The starting design is an 82-residue minibinder that lays two helices against an acylphosphatase from Alphaproteobacteria. All structures and outcomes described here are computational predictions, not laboratory measurements.

Target sequence: MQAVRVRIFGQVQGVGYRQWVEVTARANGLTGWVRNRADGSVEAIFQGTVVQVQQIVADCRRGPISARVSHVESEEVSFDPALAASFVRLSTV

Starting binder sequence: SEADDAQEREMRRLFLRGARLALEKLAEIAEEIEAAGGDGRRRREKERDFRIMVGILLQLIREFRRLLRAFRAAERLRAALQ

Modelled complex:
């Protein structure tokens, strides 16, 4: 199991990015969360198998068709069992 | 080959899982649109959510078709190189 935090920059808010992340993460059995940040970026935690986590992180470079991703930052973080039940959208911070 | 067949089945399984999730969400949003009734702002928000989810489903379909074509082309190339 692996956990990764990502930040996605570009024209990524208001284009269905969080909804796309939620469907994609859940389809691949990932847990964690996604949210908008006040600086215009999207932030997420993905938890799951190494293969599945690395695949969704790579997919974030594209996102939904209306997004224009300029840059994706990622970092490995500690797996959090409290996040293991679901994948959710959180409030903007 | 058996490995190629297994990989294609996995690609199809993941696509169908994603498509099912998107369709389930569309049904949920449709119920929310009806539940909003005369609350114009909430109704418009849910109608926008519906349109976004339709776009996501269409993207999943397009991506699956592209992946399947690429996979089968690679399979044909490997067979030709035998």
């Amino acid at each position: 199991m692996q956990a990764v935090r990502v930040r996605i920059f570009g024209q990524v808010q208001g284009v269905g990015y969080r909804q796309w992340v939620e469907v994609t993460a859940r389809a691949n059995g990932l847990t964690g969360w996604v949210r908008n940040r006040a600086d215009g970026s999207v932030e997420a935690i993905f938890q799951g198998t190494v293969v599945q986590v690395q695949q969704i992180v790579a997919d974030c470079r594209r996102g939904p068709i209306s997004a224009r991703v300029s840059h994706v930052e990622s970092e490995e973080v500690s797996f959090d069992p409290a996040l293991a039940a679901s994948f959710v959208r959180l409030s903007t911070v | 080959s058996e490995a190629d067949d297994a990989q294609e089945r996995e690609m199809r399984r993941l696509f169908l899982r994603g498509a099912r999730l998107a369709l389930e969400k569309l049904a949920e949003i449709a119920e929310e649109i009806e539940a909003a009734g005369g609350d114009g702002r909430r109704r418009r928000e849910k109608e926008r959510d519906f349109r976004i989810m339709v776009g996501i489903l269409l993207q999943l379909i397009r991506e699956f078709r592209r992946l399947l074509r690429a996979f089968r082309a690679a399979e044909r190339l490997r067979a030709a190189l035998q």

On the binder's first helix, Arg17 rests against target Ala27, and Leu21 against target Arg26 and Ala27. From the second helix, Met53 and Ile56 meet the same target helix at Gln19, with Ile56 also reaching target Trp20. Polar contacts complete the interface. Binder Arg48 hydrogen bonds to the backbone of target Gly14, binder Gln59 engages the target loop running from Gly63 to Ile65, and binder Glu63 forms a salt bridge with target Arg62.

Each variant is built from, and compared with, the best design so far, called the parent sequence.

## Variant 1: Gln59 to Glu

Binder Gln59 lies against target Pro64 and hydrogen bonds to the backbone of the flanking Gly63 and Ile65. With Glu in its place, the design is predicted to bind far worse, and no reliable pose emerges. Glutamate has nearly the same shape but cannot donate a hydrogen bond, which this loop probably requires.

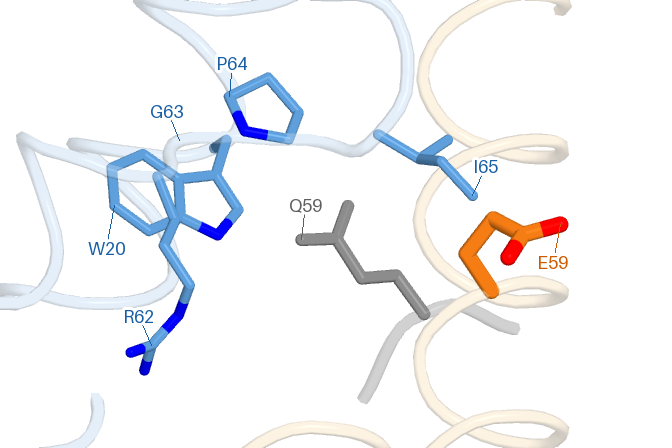
Gln59 to Glu beside target Trp20 and Arg62 through Ile65, with the old side chain gray, the new one orange and target residues blue. Each close-up shows one of several predicted models, with close polar atoms joined by dashes; the text counts only contacts that most of the models share.

## Variant 2: Glu63 to Arg

This mutation reverses the charge of binder Glu63, the partner of target Arg62. Predicted affinity is essentially unchanged, and the parent sequence stays. The arginine pairs with target Asp59 instead, while packing shifts toward target Glu22 and Val23. One salt bridge may simply substitute for the other.

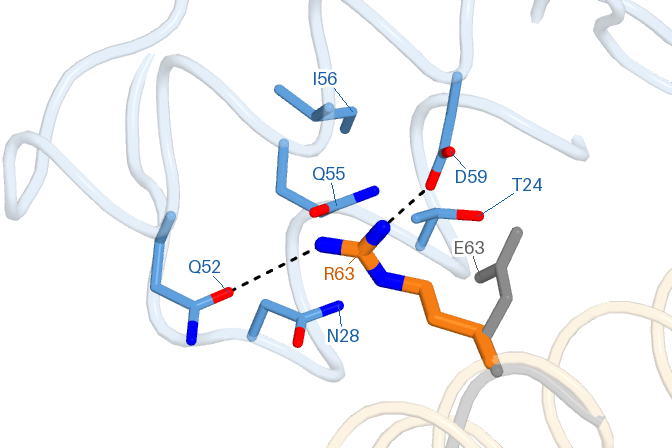
Glu63 to Arg near target Asn28, Gln55 and Asp59, with the old binder laid onto the new pose.

## Variant 3: Ile56 to Thr

Binder Ile56, which sits against target Gln19 and Trp20, becomes threonine. The variant underperforms badly in silico and cannot be placed on the target with confidence. Threonine keeps the branched shape but is smaller and more polar, so it likely covers the tryptophan poorly.

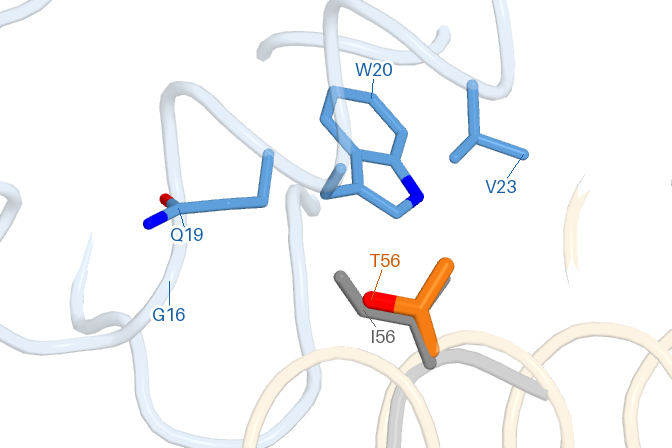
Ile56 to Thr, laid onto the earlier pose, with target Gly16, Gln19, Trp20 and Val23.

## Variant 4: Lys25 to Met

Lys25, on the binder's first helix, has no stable contact with the target. The methionine variant is predicted to bind better and becomes the parent sequence. Met25 settles against target Val23. An uncharged side chain plausibly suits this hydrophobic spot better than lysine, especially with the positive target Arg26 nearby.

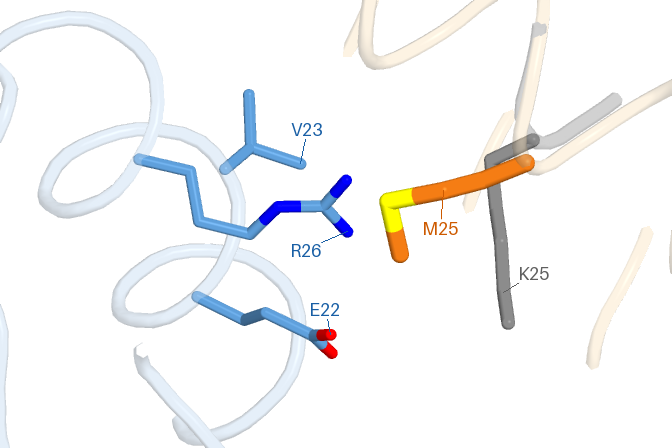
Lys25 to Met near target Glu22, Val23 and Arg26.

## Variant 5: Met25 to Phe and Leu60 to Ile

Both binder residues face target Val23, Met25 closely and Leu60 only lightly, from the second helix. Predicted affinity decreases sharply when they change together, and the model finds no dependable pose. The rigid ring or the branching of isoleucine near the backbone may fit poorly, but their effects cannot be separated.

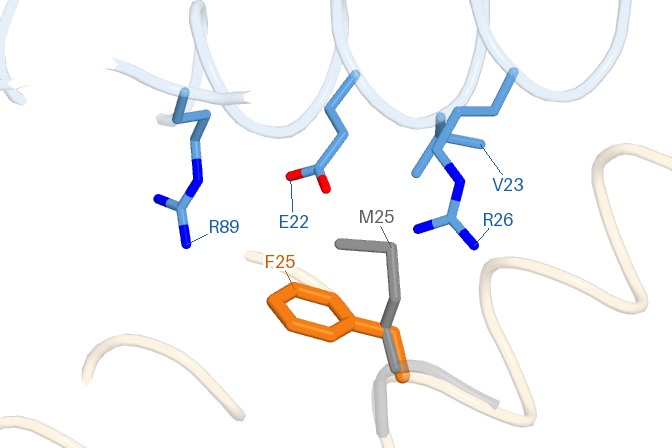
Met25 to Phe, laid onto the earlier pose, with target Glu22, Val23, Arg26 and Arg89.

## Variant 6: Leu60 to Pro

Here binder Leu60, which grazes target Val23, changes alone. Proline is predicted to be very harmful, leaving no convincing bound arrangement. Because proline lacks the backbone NH needed for helical hydrogen bonding, it probably distorts the second helix right beside binder Gln59.

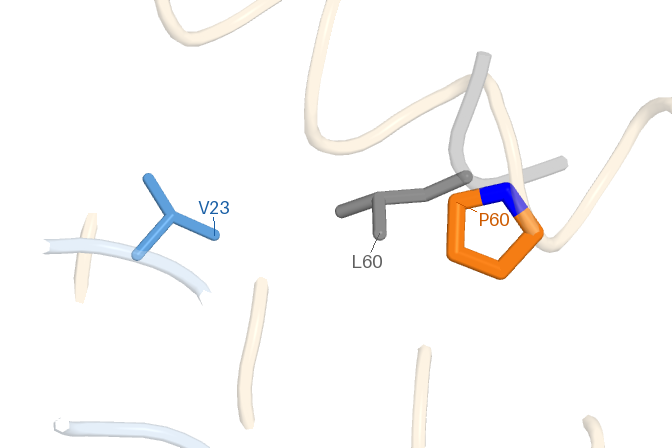
Leu60 to Pro beside target Val23.

## Variant 7: Leu14 to Asn and Leu67 to Lys

Binder Leu14, on the first helix, skims target Ala27 and Asn28, while Leu67, on the second, has no consistent partner. The double mutant outperforms the parent sequence in silico, and both mutations are carried forward.

Asn14 rests on target Ala27 and hydrogen bonds to target Asn28, and Lys67 just reaches target Asp59. Binder Met25 adds a contact with target Gln19, while binder Leu21 leaves target Ala27. Polar side chains seem to suit this edge of the site, though neither mutation can be credited alone.

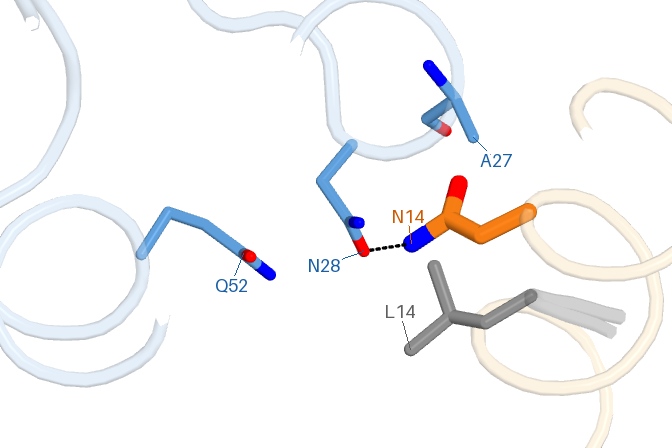
Leu14 to Asn near target Ala27, Asn28 and Gln52.

## Variant 8: Met25 to Thr

Binder Met25 now touches target Gln19 and Val23. Shortening it to threonine is predicted to be harmless but brings no gain, so methionine stays. Thr25 makes no lasting contact, while binder Met53 picks up target Val23. That may compensate, or the earlier benefit at position 25 may have come largely from removing lysine.

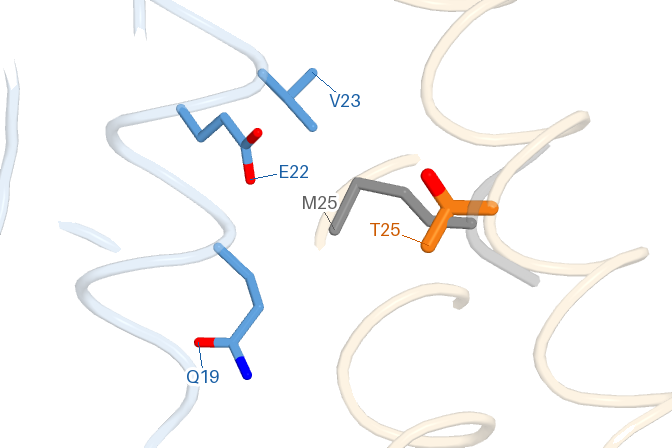
Met25 to Thr near target Gln19, Glu22 and Val23.

## Variant 9: Glu63 to Pro

Proline replaces binder Glu63, still paired with target Arg62. This design is predicted to bind much worse. Pro63 has no regular target partner, but since that particular salt bridge proved replaceable in variant 2, disruption of the second helix is the likelier cause.

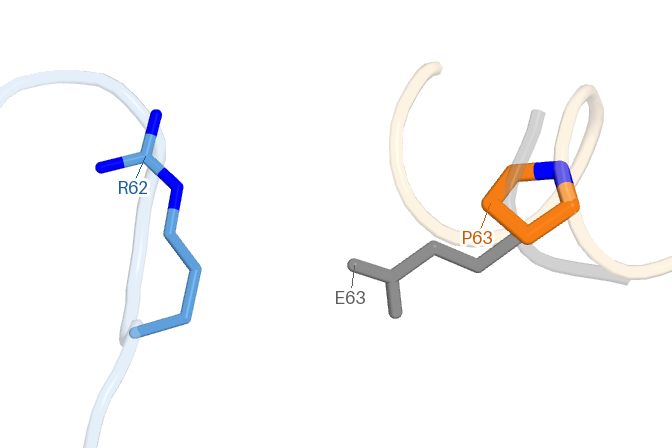
Glu63 to Pro beside target Arg62.

## Variant 10: Arg17 to Tyr and Leu21 to Glu

Binder Arg17 lies against target Ala27 and hydrogen bonds to its backbone, and binder Leu21 leans on target Arg26. Together the mutations cause a large decrease in predicted affinity.

Tyr17 keeps the packing but loses the hydrogen bond. Glu21 touches target Val23 and forms a salt bridge with target Arg26, while binder Met25 loses its contact with Val23. A charge beside that valine may cost more than the salt bridge returns, although the tyrosine could also be responsible.

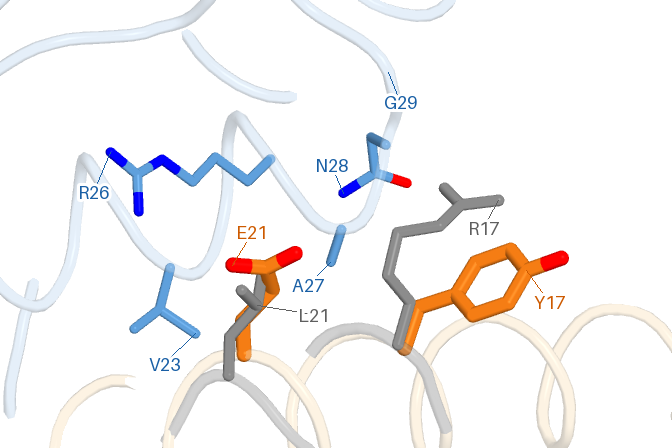
Leu21 to Glu and Arg17 to Tyr near target Val23 and Arg26 through Gly29.

## Variant 11: Asn14 to Glu and Glu63 to Gln

In the parent sequence, Asn14 contacts target Ala27 and Asn28, and Glu63 pairs with target Arg62. The variant underperforms by a wide margin in silico. Glu14 gives up both contacts for a hydrogen bond to target Gln52, and Gln63 finds no steady partner. Losses at either position, or both, could explain the result.

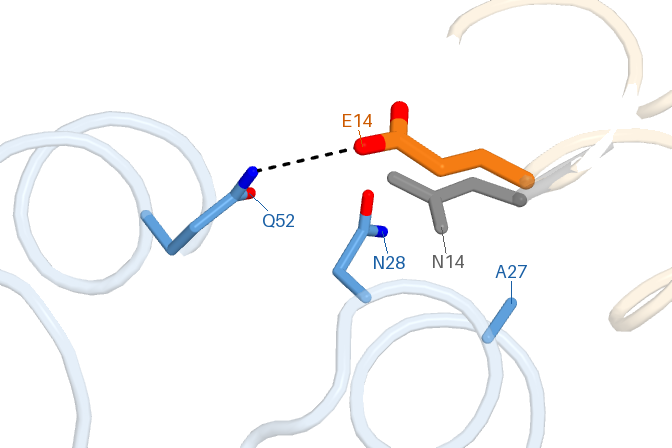
Asn14 to Glu near target Ala27, Asn28 and Gln52.

## Variant 12: Gln59 to Glu

This mutation returns in the current parent sequence, where Gln59 hydrogen bonds to the backbone of target Gly63 and Ile65 and nestles against Pro64 and Ile65. It is again predicted to be very harmful. Glu59 retains the packing but neither hydrogen bond, and binder Asn14 and Met25 each lose a contact. This supports the inference that the loop needs the amide.

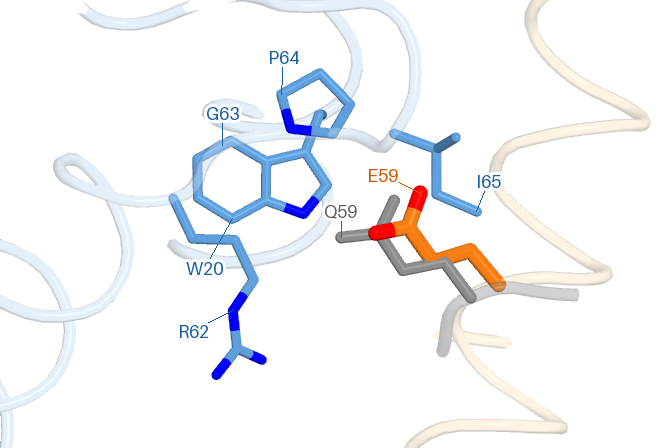
Gln59 to Glu with target Trp20 and Arg62 through Ile65.

## Variant 13: Gln59 to Ile

A hydrophobic side chain now replaces binder Gln59 against the same target loop. Predicted affinity decreases steeply. Ile59 still touches target Pro64 and Ile65, but its side chain cannot hydrogen bond, and binder Met25 loses target Gln19. Packing alone appears insufficient at this loop.

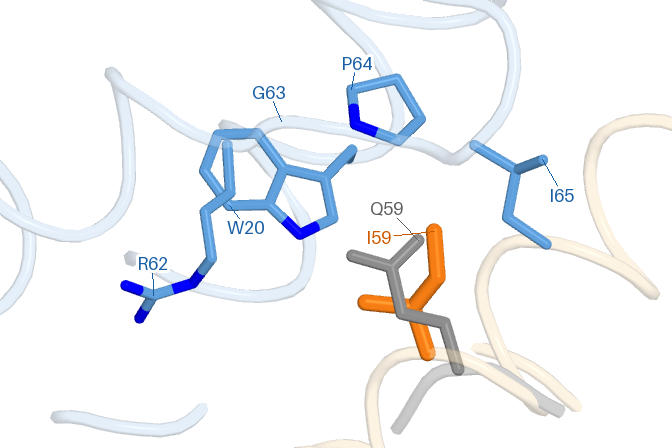
Gln59 to Ile with target Trp20 and Arg62 through Ile65.

## Variant 14: Ile56 to Leu

Binder Ile56, against target Gln19 and Trp20, is exchanged for its isomer. The resulting design is predicted to bind far worse. Leu56 keeps both contacts and adds target Pro64, so its own contacts do not explain the outcome. Binder Asn14 loses target Ala27 and binder Met25 loses target Gln19, suggesting that the altered branching shifts how the binder sits.

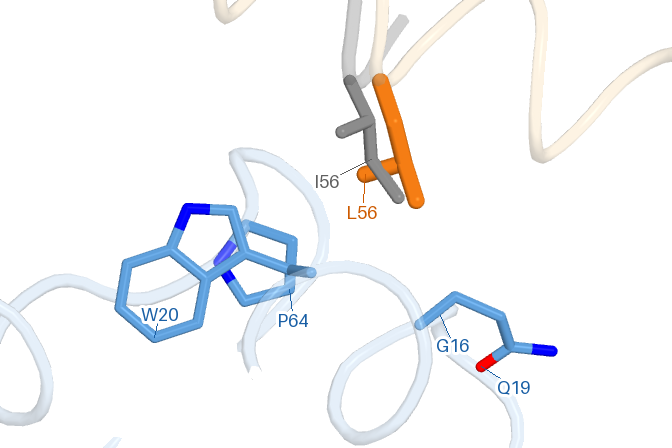
Ile56 to Leu among target Gly16, Gln19, Trp20 and Pro64.

## Variant 15: Met53 to Ala and Gln59 to Glu

Binder Met53 rests on target Gln19, while binder Gln59 holds the target loop at Gly63 and Ile65. In silico, the double mutant greatly underperforms. Ala53 has no stable contact, Glu59 only brushes the loop and its neighbors, and binder Met25 loses target Val23. Since Gln59 to Glu is predicted to be very harmful alone, the cost of removing Met53 remains unknown.

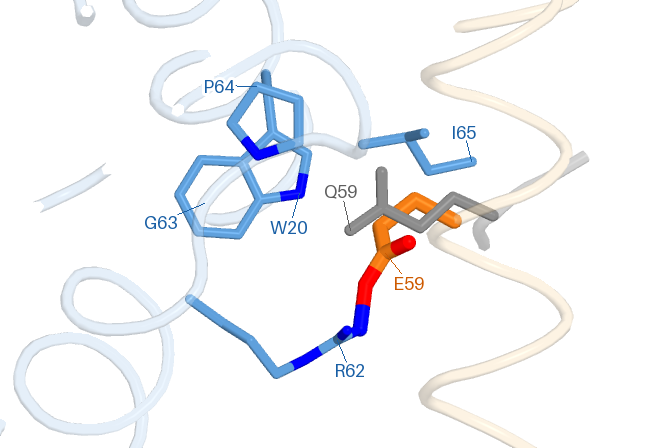
Gln59 to Glu near target Trp20, Arg62, Gly63, Pro64 and Ile65.

## Variant 16: Gln59 to Asp

Binder Gln59, with its two hydrogen bonds to the target backbone, becomes a shorter, acidic residue. A large decrease in predicted affinity follows. Asp59 keeps the packing against target Pro64 and Ile65 and a bond to the Ile65 backbone, but loses the bond to target Gly63. Bridging both sites probably takes glutamine's reach and its ability to both donate and accept.

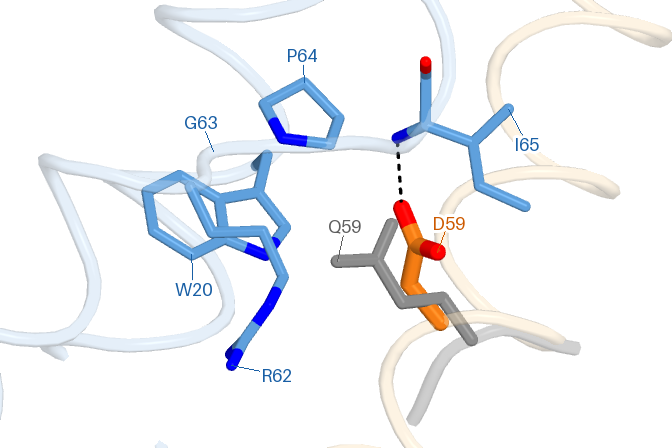
Gln59 to Asp with target Trp20 and Arg62 through Ile65.

## Variant 17: Gly18 to Ala

Gly18, on the binder's first helix, makes glancing contact with target Val23 and Ala27. Although alanine usually stabilizes a helix, here it is predicted to be very harmful. Ala18 touches the same residues just as lightly, but binder Asn14 loses target Ala27 and Asn28, while binder Leu21 regains Ala27. The added methyl group may prevent a close approach between binder and target helices.

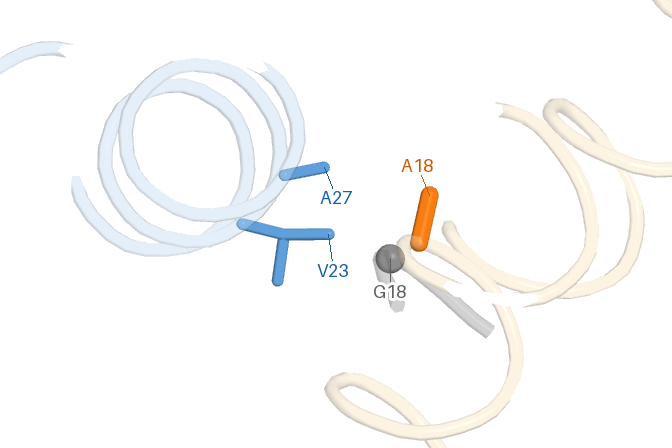
Gly18 to Ala beside target Val23 and Ala27.

## Variant 18: Arg17 to Ser

Serine replaces binder Arg17, which contacts target Ala27 and hydrogen bonds to its backbone. Predicted affinity increases, and this variant becomes the parent sequence.

Ser17 itself only grazes target Arg26. Binder Leu21 gains target Glu22 and Val23, binder Ile56 trades target Gln19 for Gly16, and binder Asn14 loses its hydrogen bond to target Asn28. Removing a bulky positive group near target Arg26 may let the binder settle more favorably.

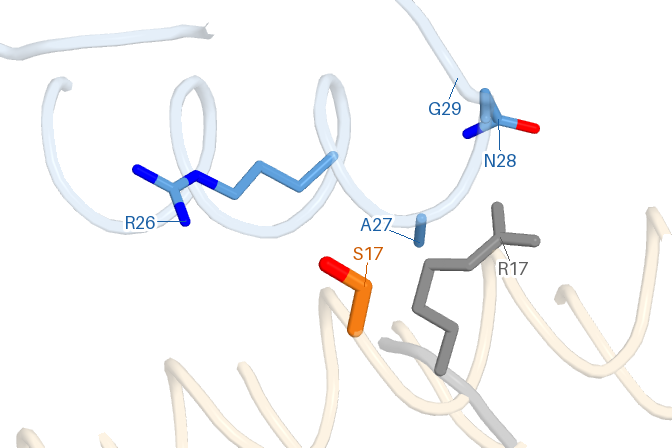
Arg17 to Ser near target Arg26, Ala27, Asn28 and Gly29.

## Variant 19: Leu21 to Tyr and Ala22 to Glu

Binder Leu21 now spans target Glu22, Val23 and Arg26, and binder Ala22 lightly touches that valine. With both enlarged, the design is predicted to bind much worse.

Tyr21 keeps those contacts and hydrogen bonds to target Glu22. The binder's new glutamate bonds to target Gln19 and lies against target Val23. Binder Met25 loses that valine, and binder Ile56 exchanges target Pro64 for Gln19 and Val23. Crowding polar groups around a hydrophobic patch may outweigh the added bonds, though neither mutation is tested alone.

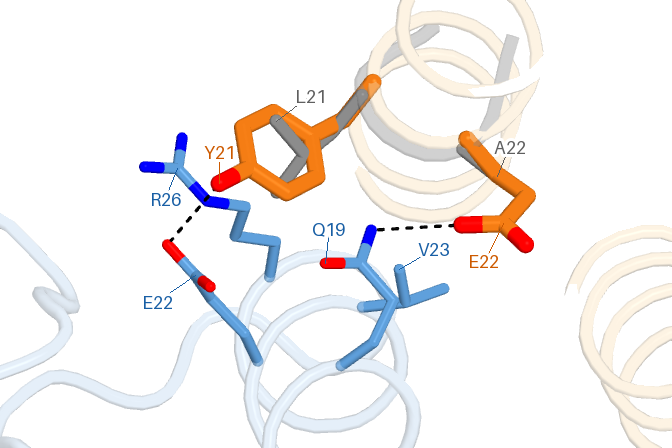
Leu21 to Tyr and Ala22 to Glu near target Gln19, Glu22, Val23 and Arg26.

## What the predictions favor

The best design is variant 18, which is predicted to bind far better than the starting design. It carries Leu14 to Asn, Arg17 to Ser, Lys25 to Met and Leu67 to Lys, and its interface is modelled with confidence.

Final binder sequence: SEADDAQEREMRRNFLSGARLALEMLAEIAEEIEAAGGDGRRRREKERDFRIMVGILLQLIREFRRKLRAFRAAERLRAALQ

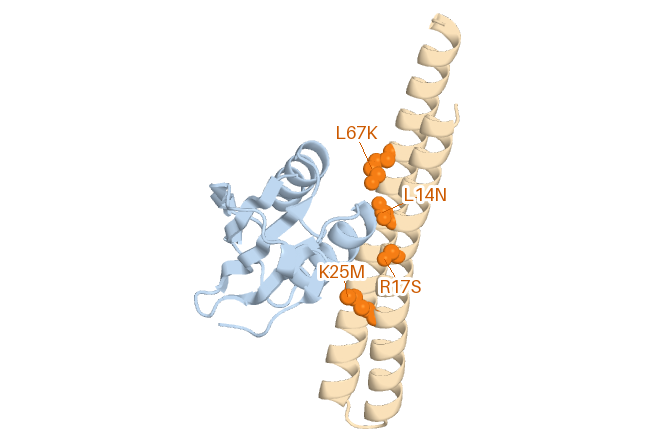
The whole final complex, with the target pale blue, the binder pale orange and side chains that differ from the start as orange spheres.

The predictions favor two precise anchors on the binder's second helix. Position 59 calls for glutamine, which bridges the backbone of target Gly63 and Ile65 as Glu, Asp and Ile do not. Position 56 calls for isoleucine against target Gly16, Trp20 and Pro64, where even leucine is a poor substitute. Around them, binder Arg48 bonds to the backbone of target Gly14, and the hydrophobic Ile52, Met53 and Leu60 cover target Val15, Gln19, Val23 and Ala27, though the needs of these positions are less well tested.

On the first helix, the favored pattern is Leu21 and an uncharged residue such as Met or Thr at 25 near target Val23, with glycine at 18 and a small serine at 17. At the edge, the polar pair Asn14 and Lys67 meets target Asn28, with Lys67 supplying the hydrogen bond in the final model. Binder position 63 accepts either Glu or Arg.

The predictions argue against proline in the second helix, added bulk at position 18 and loss of the amide at 59. Less certainly, since the evidence comes from paired mutations, they also disfavor aromatic or acidic side chains crowded around target Val23, even when these add a hydrogen bond or salt bridge.